# Minibinder design review: HypA

The target is the hydrogenase maturation factor HypA from Lolliginicoccus.

Target sequence: MHELAITESIVDAVCEHAAGRRVRSVQVEIGALCAVVPDAMHFCFDLATAGTIADGAALDLDIITARARCKACDREFVLVDMILLCDCGSADVDVITGREMCIKSMKVG

Starting binder: QSYMEKMIEKYVDFHRKKLEKEYGEDVEVEEKGWEKVKDKNGKIIDVYIAKYFDKKGVKISKLEINKDGGFAIDDKNGKEIVRSSDYPQ

Predicted complex (target, then binder):
Amino acid sequence: MHELAITESIVDAVCEHAAGRRVRSVQVEIGALCAVVPDAMHFCFDLATAGTIADGAALDLDIITARARCKACDREFVLVDMILLCDCGSADVDVITGREMCIKSMKVG
Amino acid sequence: QSYMEKMIEKYVDFHRKKLEKEYGEDVEVEEKGWEKVKDKNGKIIDVYIAKYFDKKGVKISKLEINKDGGFAIDDKNGKEIVRSSDYPQ
């Protein structure tokens, strides 16, 4: 239910913000560390919007690359396989990007 | 009706409507219900199965839902076209 729960939360926020206006499209940023399957997100979004003021709205899904900073060696690096480990061998890292779950824009009307 | 049963109903009905729009005709759904299947590791798991047919009775899709609410969808050729993150290989 990962994608369904995320999309239901997004649709609730979309419908609240729309304030009675028809929603035509929604742009969403999802961090790569959220581990969503894009095709499943689109299916669940269409399911979650059915019968709402966002019914038929297009979902523009941006997957945000995960980046981290090592606290041991101060290097910034991309998290390719979702393992929070620096090449220096330290697991003491701060995630900079890759945990986003936000609505960037909506088109209404 | 339990939360899982309501979710299954939503998935099944939505997929039927989506196929009807795609095919431009009514789609018949055969809900096989919960079946025990083997995963790729040989483990027996419970999967809710729905099969979809065109007016000629030709199978056009299959929907599978596991106990975690993960789902997978196959096209008419048996090719997987959607797999959710909580429906493991």

All structures here, and every gain, loss or tie, are computed rather than measured.

## 1. M7W + S85E

M7W + S85E underperforms the starting design in silico by a wide margin. The binder's helical Met7 lies against target Met1 and Leu4, while its loop residue Ser85 hydrogen-bonds to target Glu3. The mutant cannot be placed reliably, perhaps because tryptophan is too bulky or glutamate repels Glu3.

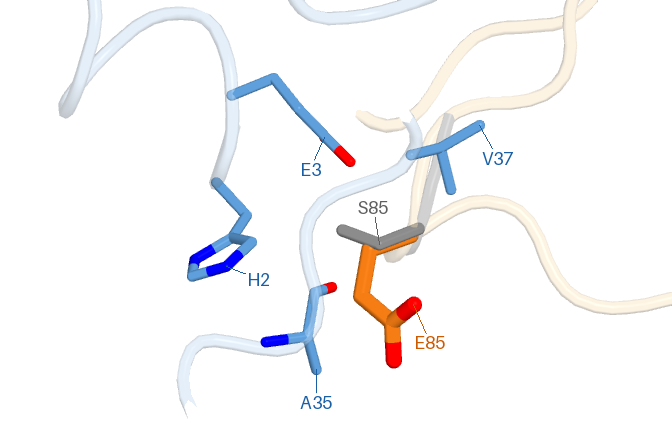
S85E near target His2, Glu3, Ala35 and Val37, with the old side chain gray, the new one orange and the target blue. Dashes in these pictures mark polar contacts in a single prediction; only those that persist from model to model count as bonds in the text.

## 2. Y11V + K79N

Y11V + K79N outperforms the starting design in silico and becomes the best design so far. On the binder's helix, Tyr11 reaches target Leu4, Phe43 and Leu47, whereas valine keeps only Phe43. Loop position 79 has no lasting target contact before or after. A small hydrophobe seems sufficient at 11, but the contacts do not explain the gain.

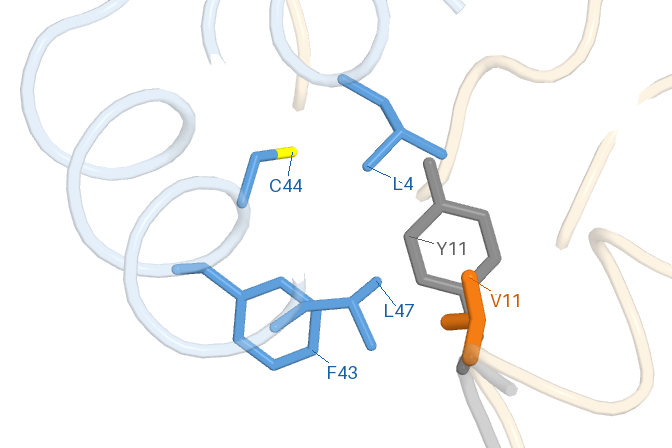
Y11V beside target Leu4, Phe43, Cys44 and Leu47.

## 3. N66D + S84A + S85Y

In silico, N66D + S84A + S85Y greatly underperforms the best design so far. Binder Asn66 makes no stable target contact, and Ser84 only grazes target Glu3, Val37 and Ala40. Replacing Ser85, the hydrogen-bond partner of Glu3, with a large ring is a plausible cause, though the mutant's placement is uncertain.

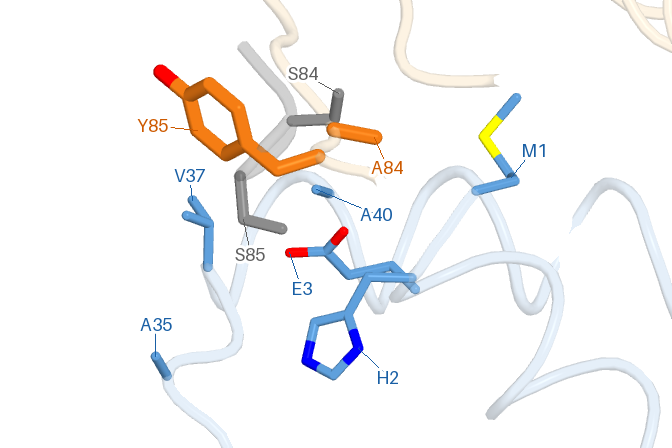
S85Y and S84A near target Glu3, Val37 and Ala40.

## 4. Y3M + F71Y + I73G

Y3M + F71Y + I73G falls far short in silico. Binder Tyr3 rests on target Met1, while strand residues Phe71 and Ile73 cover target Phe43, with Phe71 also reaching Cys44. No dependable complex emerges. Adding a hydroxyl and deleting a side chain could both weaken this hydrophobic patch.

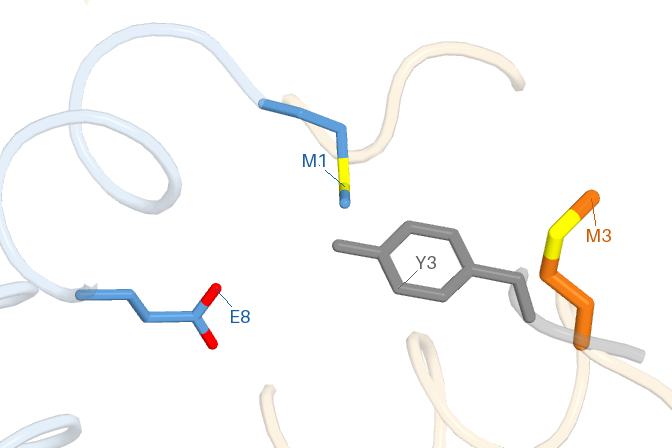
Y3M near target Met1 and Glu8, overlaid on the earlier design's pose.

## 5. G69D + G70L

With G69D + G70L, the binder underperforms heavily in silico. Its Gly69 forms a backbone-to-backbone hydrogen bond with target Met1, which Gly70 brushes. Side chains here may crowd the target's N-terminus or strain the strand, but the modelled pose is too uncertain to tell.

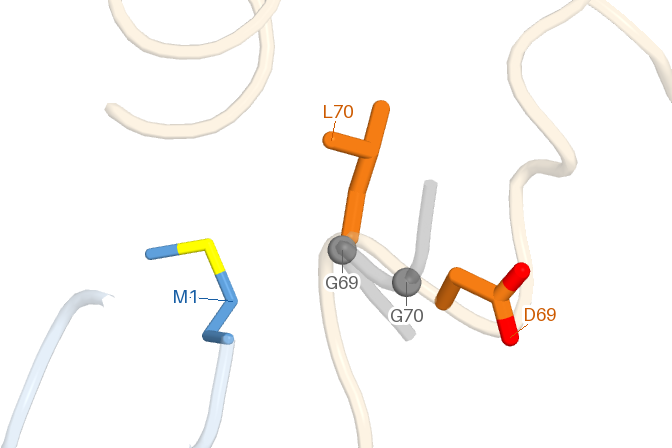
G69D and G70L beside target Met1, overlaid on the earlier design's pose.

## 6. G69D + V82M + R83K

G69D + V82M + R83K also underperforms severely in silico. Binder Asp69 touches target Met1 and hydrogen-bonds to its backbone, replacing the glycine's backbone pairing. Phe71 gains contact with Met1, but Asp86 loses its bond to it. Met82 adds target Phe43 to valine's contacts with Asp39 and Ala40, and position 83 stays peripheral. The rearranged bonding around Met1 may cost more than the extra packing returns.

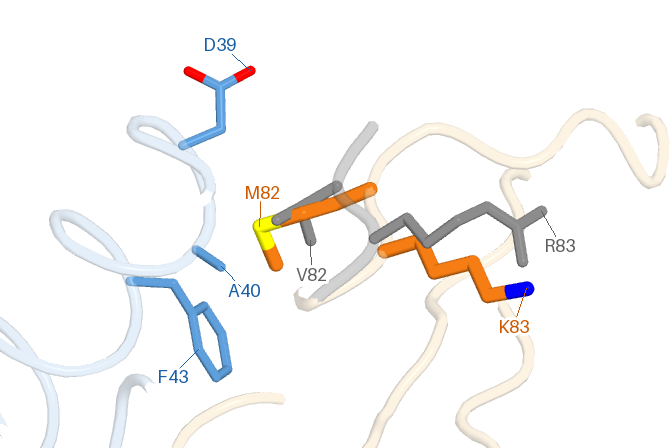
V82M and R83K beside target Asp39, Ala40 and Phe43.

## 7. Y3H + F71Y + V82A

A large in silico drop follows Y3H + F71Y + V82A. The binder's Tyr3 covers target Met1, Phe71 covers Phe43 and Cys44, and Val82 covers Asp39 and Ala40. The mutant has no trustworthy pose, possibly because each change makes a packing residue smaller or more polar.

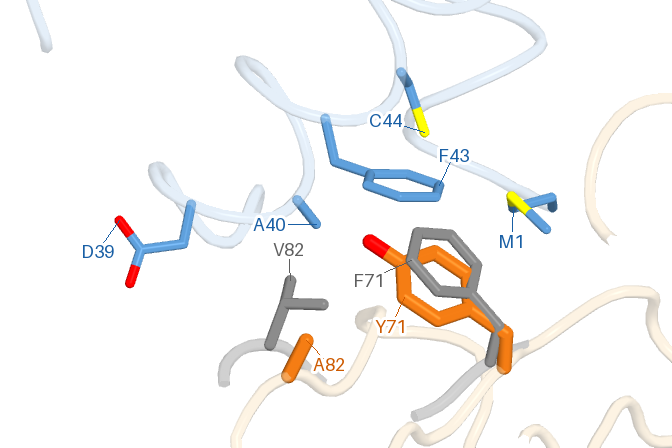
F71Y and V82A near target Asp39, Ala40, Phe43 and Cys44.

## 8. F14V + S61A

F14V + S61A substantially underperforms in silico. The binder's helical Phe14 spans target Phe43, Asp46, Leu47 and Ala50, while Ser61 has no persistent target contact. The complex becomes uncertain, most likely because valine cannot cover the same stretch of target helix.

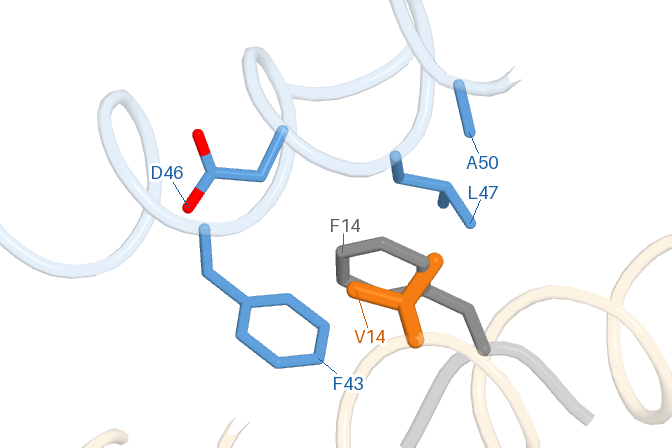
F14V facing target Phe43, Asp46, Leu47 and Ala50.

## 9. M7H + S85K

The M7H + S85K mutant trails the best design so far by a long way in silico. Binder His7 touches target Met1, as methionine does. Lys85 lies against target His2 and Ala35 and keeps the backbone hydrogen bond to Glu3, but loses serine's side-chain bond. No salt bridge replaces it, suggesting that opposite charge is no substitute for serine's short reach.

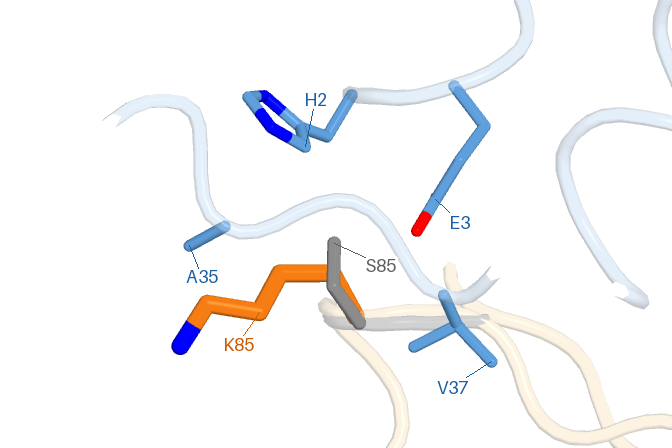
S85K among target His2, Glu3, Ala35 and Val37.

## 10. Y3L + F14V + S84A

Y3L + F14V + S84A underperforms sharply in silico. The binder gives up the rings that meet target Met1 and the Phe43 to Ala50 stretch, plus a hydroxyl at the interface's edge. Its placement is again unreliable, which adds to the suspicion of F14V without isolating it.

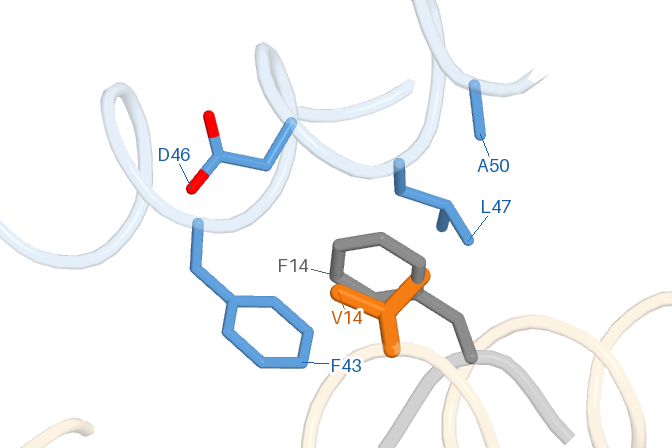
F14V opposite target Phe43, Asp46, Leu47 and Ala50.

## 11. F71Q + V82I + D86N

For F71Q + V82I + D86N, the in silico loss is large. Binder Asp86 hydrogen-bonds to the backbone of target Met1 and His2, and neutralizing it may weaken that hold. Glutamine also brings polarity to the site facing target Phe43, and isoleucine adds bulk near Ala40. No credible pose is available to separate these effects.

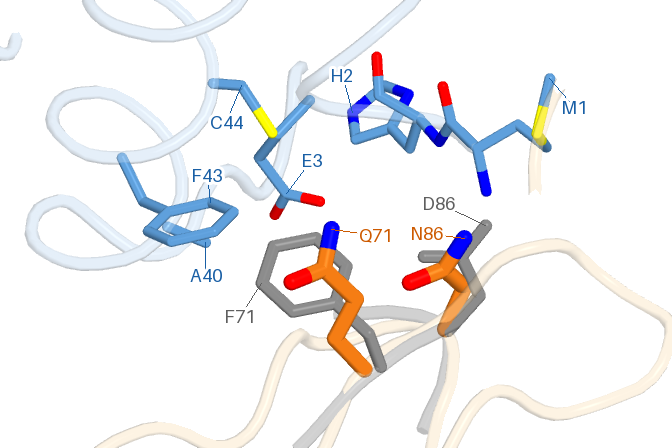
F71Q and D86N near target Met1, His2 and Phe43, overlaid on the earlier design's pose.

## 12. Y3I + V11D + G70I

Y3I + V11D + G70I underperforms drastically in silico. Binder Val11 sits against target Phe43, where a carboxylate would probably be costly to bury. The other changes remove a ring and add a branched side chain near target Met1. Where the mutant sits is unresolved.

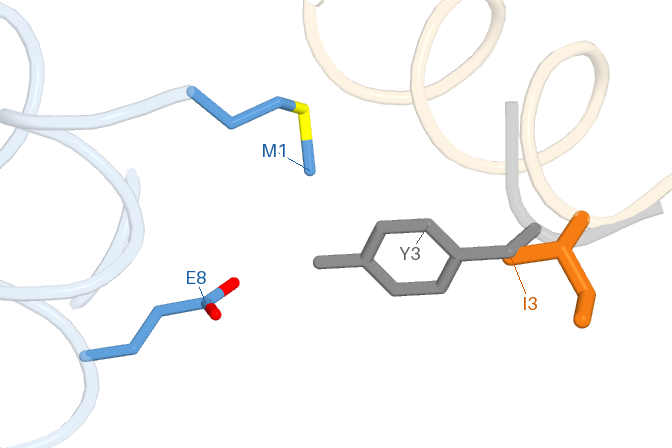
Y3I near target Met1 and Glu8, overlaid on the earlier design's pose.

## 13. K18E + G69S + D86T

In silico, K18E + G69S + D86T lands far below the best design so far. The binder's helical Lys18 only skims target Phe43, but Gly69 and Asp86 both hydrogen-bond to the target's N-terminal backbone. Disturbing both may explain why no convincing complex forms.

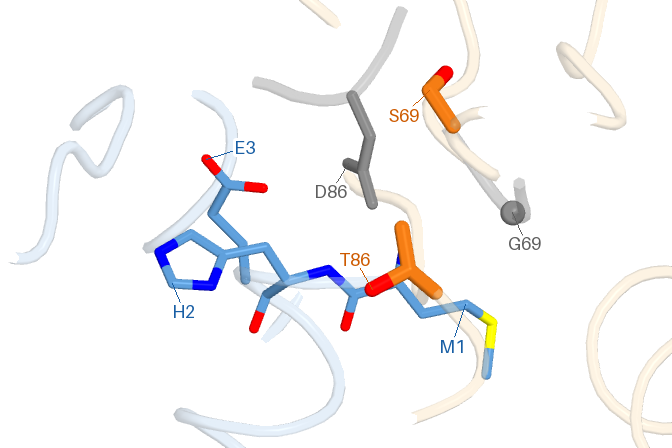
D86T and G69S near target Met1, His2 and Glu3, overlaid on the earlier design's pose.

## 14. K18L + D68E + F71N

K18L + D68E + F71N underperforms by a large amount in silico and leaves the pose in doubt. Binder Asp68 bonds to target Met1 through its backbone, which glutamate could in principle preserve, and Lys18 is marginal. The likelier problem is a short, polar asparagine replacing the ring against target Phe43 and Cys44.

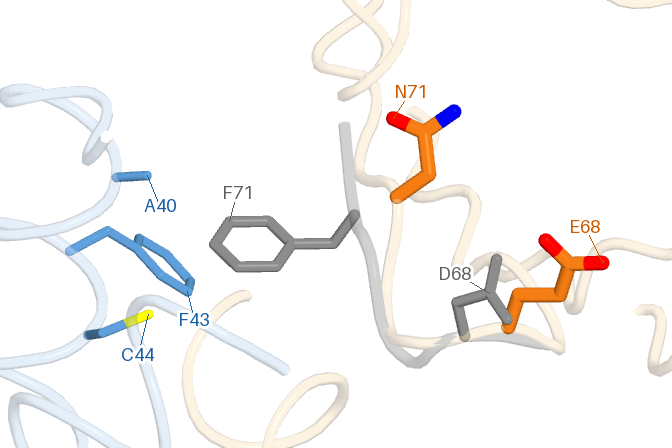
F71N and D68E, with target Ala40, Phe43 and Cys44, overlaid on the earlier design's pose.

## 15. F71M + I81L + D86E

F71M + I81L + D86E outperforms the best design so far in silico and takes its place. Binder Met71 keeps target Phe43 and trades Cys44 for Met1. Glu86 lies against Met1 and His2, retaining the bond to the His2 backbone but not to Met1, and stays close to the like-charged Glu3. Position 81 still just grazes target Asp39.

Elsewhere in the binder, Val82 gains contact with Phe43 and Ser84 with Met1, while Gly69 loses its backbone bond. Closer packing around Met1 may account for the gain, though no single change can be credited.

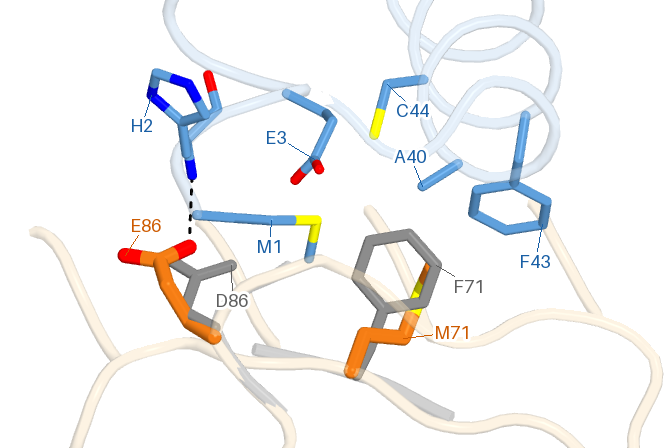
D86E and F71M beside target Met1, His2, Glu3 and Phe43.

## 16. M7R + F14Y

Against the new best design so far, M7R + F14Y underperforms greatly in silico. Binder Arg7 meets target Met1 and Leu4 more fully than methionine and forms a salt bridge with Glu8. Tyr14 keeps phenylalanine's contacts, Lys10 gains target Leu47, and Glu86 bonds to the Met1 backbone while moving away from Glu3. However, Met71 and Ser84 both lose Met1. That lost packing may matter, but the contacts do not clearly explain so large a drop.

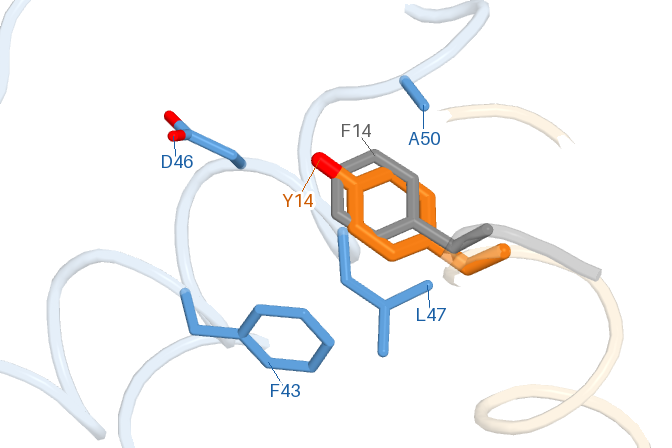
F14Y against target Phe43, Asp46, Leu47 and Ala50.

## 17. M7Q + K10H + S85L

M7Q + K10H + S85L fares far worse in silico, with no well-defined complex. Binder Met7 touches the target only lightly, but Lys10 forms a salt bridge with target Glu8 and Ser85 bonds to Glu3. A mostly neutral histidine and a nonpolar leucine would serve these acids poorly.

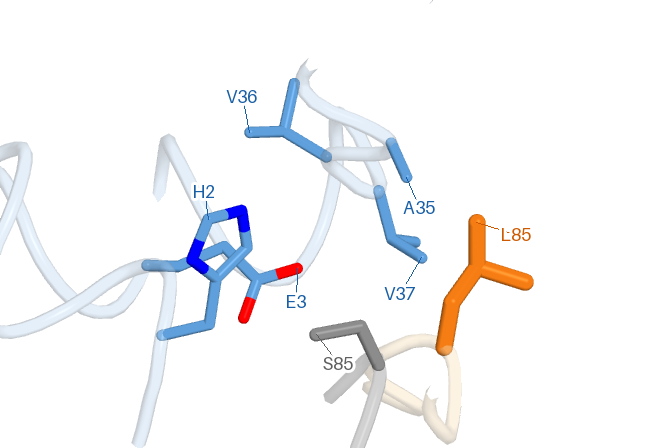
S85L near target His2, Glu3, Ala35 and Val37.

## 18. L81F + E86T

The pair L81F + E86T strongly underperforms in silico. Binder position 81 remains at the fringe of target Asp39. Thr86 loses glutamate's hydrogen bond to the target His2 backbone and hardly reaches Met1 or His2. That hold appears to be worth more than relief from the repulsion with Glu3.

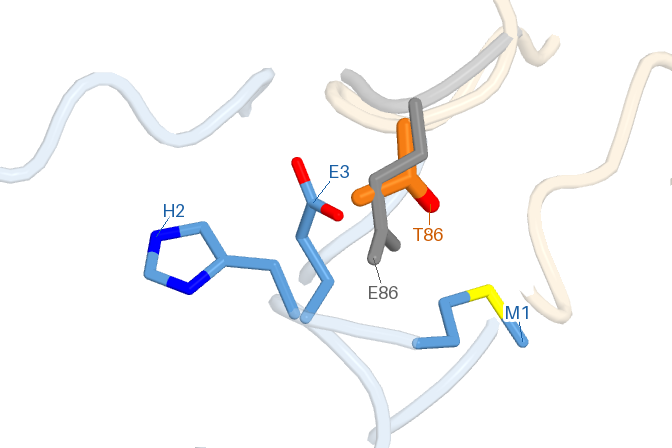
E86T beside target Met1, His2 and Glu3.

## 19. V11K + L81V + E86W

V11K + L81V + E86W underperforms the best design so far by a wide margin in silico and cannot be positioned with confidence. Lysine puts a charge where binder Val11 meets target Phe43, and tryptophan removes the carboxylate that holds the His2 backbone. Either seems more consequential than shortening the peripheral Leu81.

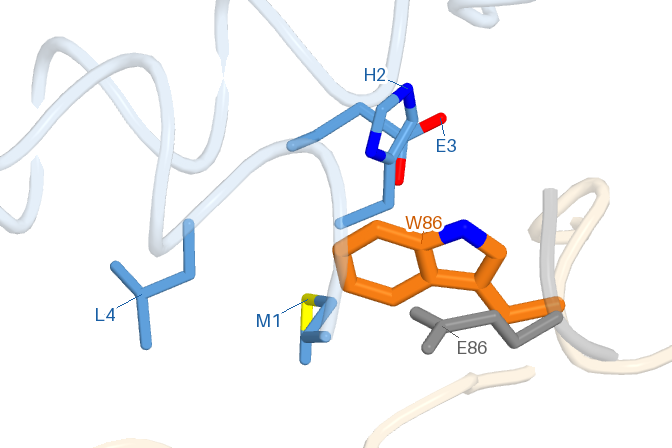
E86W near target Met1, His2, Glu3 and Leu4, overlaid on the earlier design's pose.

## The final design and what HypA favors

The best design overall is mutant 15, carrying Y11V + K79N + F71M + I81L + D86E. It outperforms the starting design in silico, and its interface is predicted with confidence.

Final binder: QSYMEKMIEKVVDFHRKKLEKEYGEDVEVEEKGWEKVKDKNGKIIDVYIAKYFDKKGVKISKLEINKDGGMAIDDKNGNELVRSSEYPQ

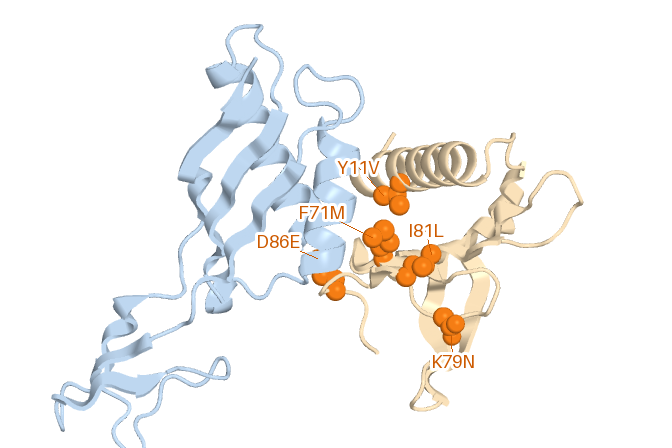
The whole final complex, with the target pale blue, the binder pale orange and side chains that differ from the start as orange spheres.

The predictions favor a hydrophobic cluster around target Phe43, built from binder Val11, Phe14, Met71, Ile73 and Val82. Position 14 does best as phenylalanine, which extends to target Leu47 and Ala50. Position 11 can be small, and 71 suits a flexible nonpolar side chain that also reaches target Met1.

At the target's N-terminus, they favor an acid at binder position 86 to hold the backbone, Ser85 to hydrogen-bond with Glu3, and Ser84 against Met1. Binder Lys10 supplies a positive partner for target Glu8.

They disfavor polar or charged residues at 11 and 71, a neutral residue at 86, larger side chains at 85, and replacing Gly69 or Gly70. Every mutant that alters Tyr3 or Met7 also underperforms, and extra contacts alone do not ensure a predicted gain. Because all mutants combine changes, each of these preferences remains an inference.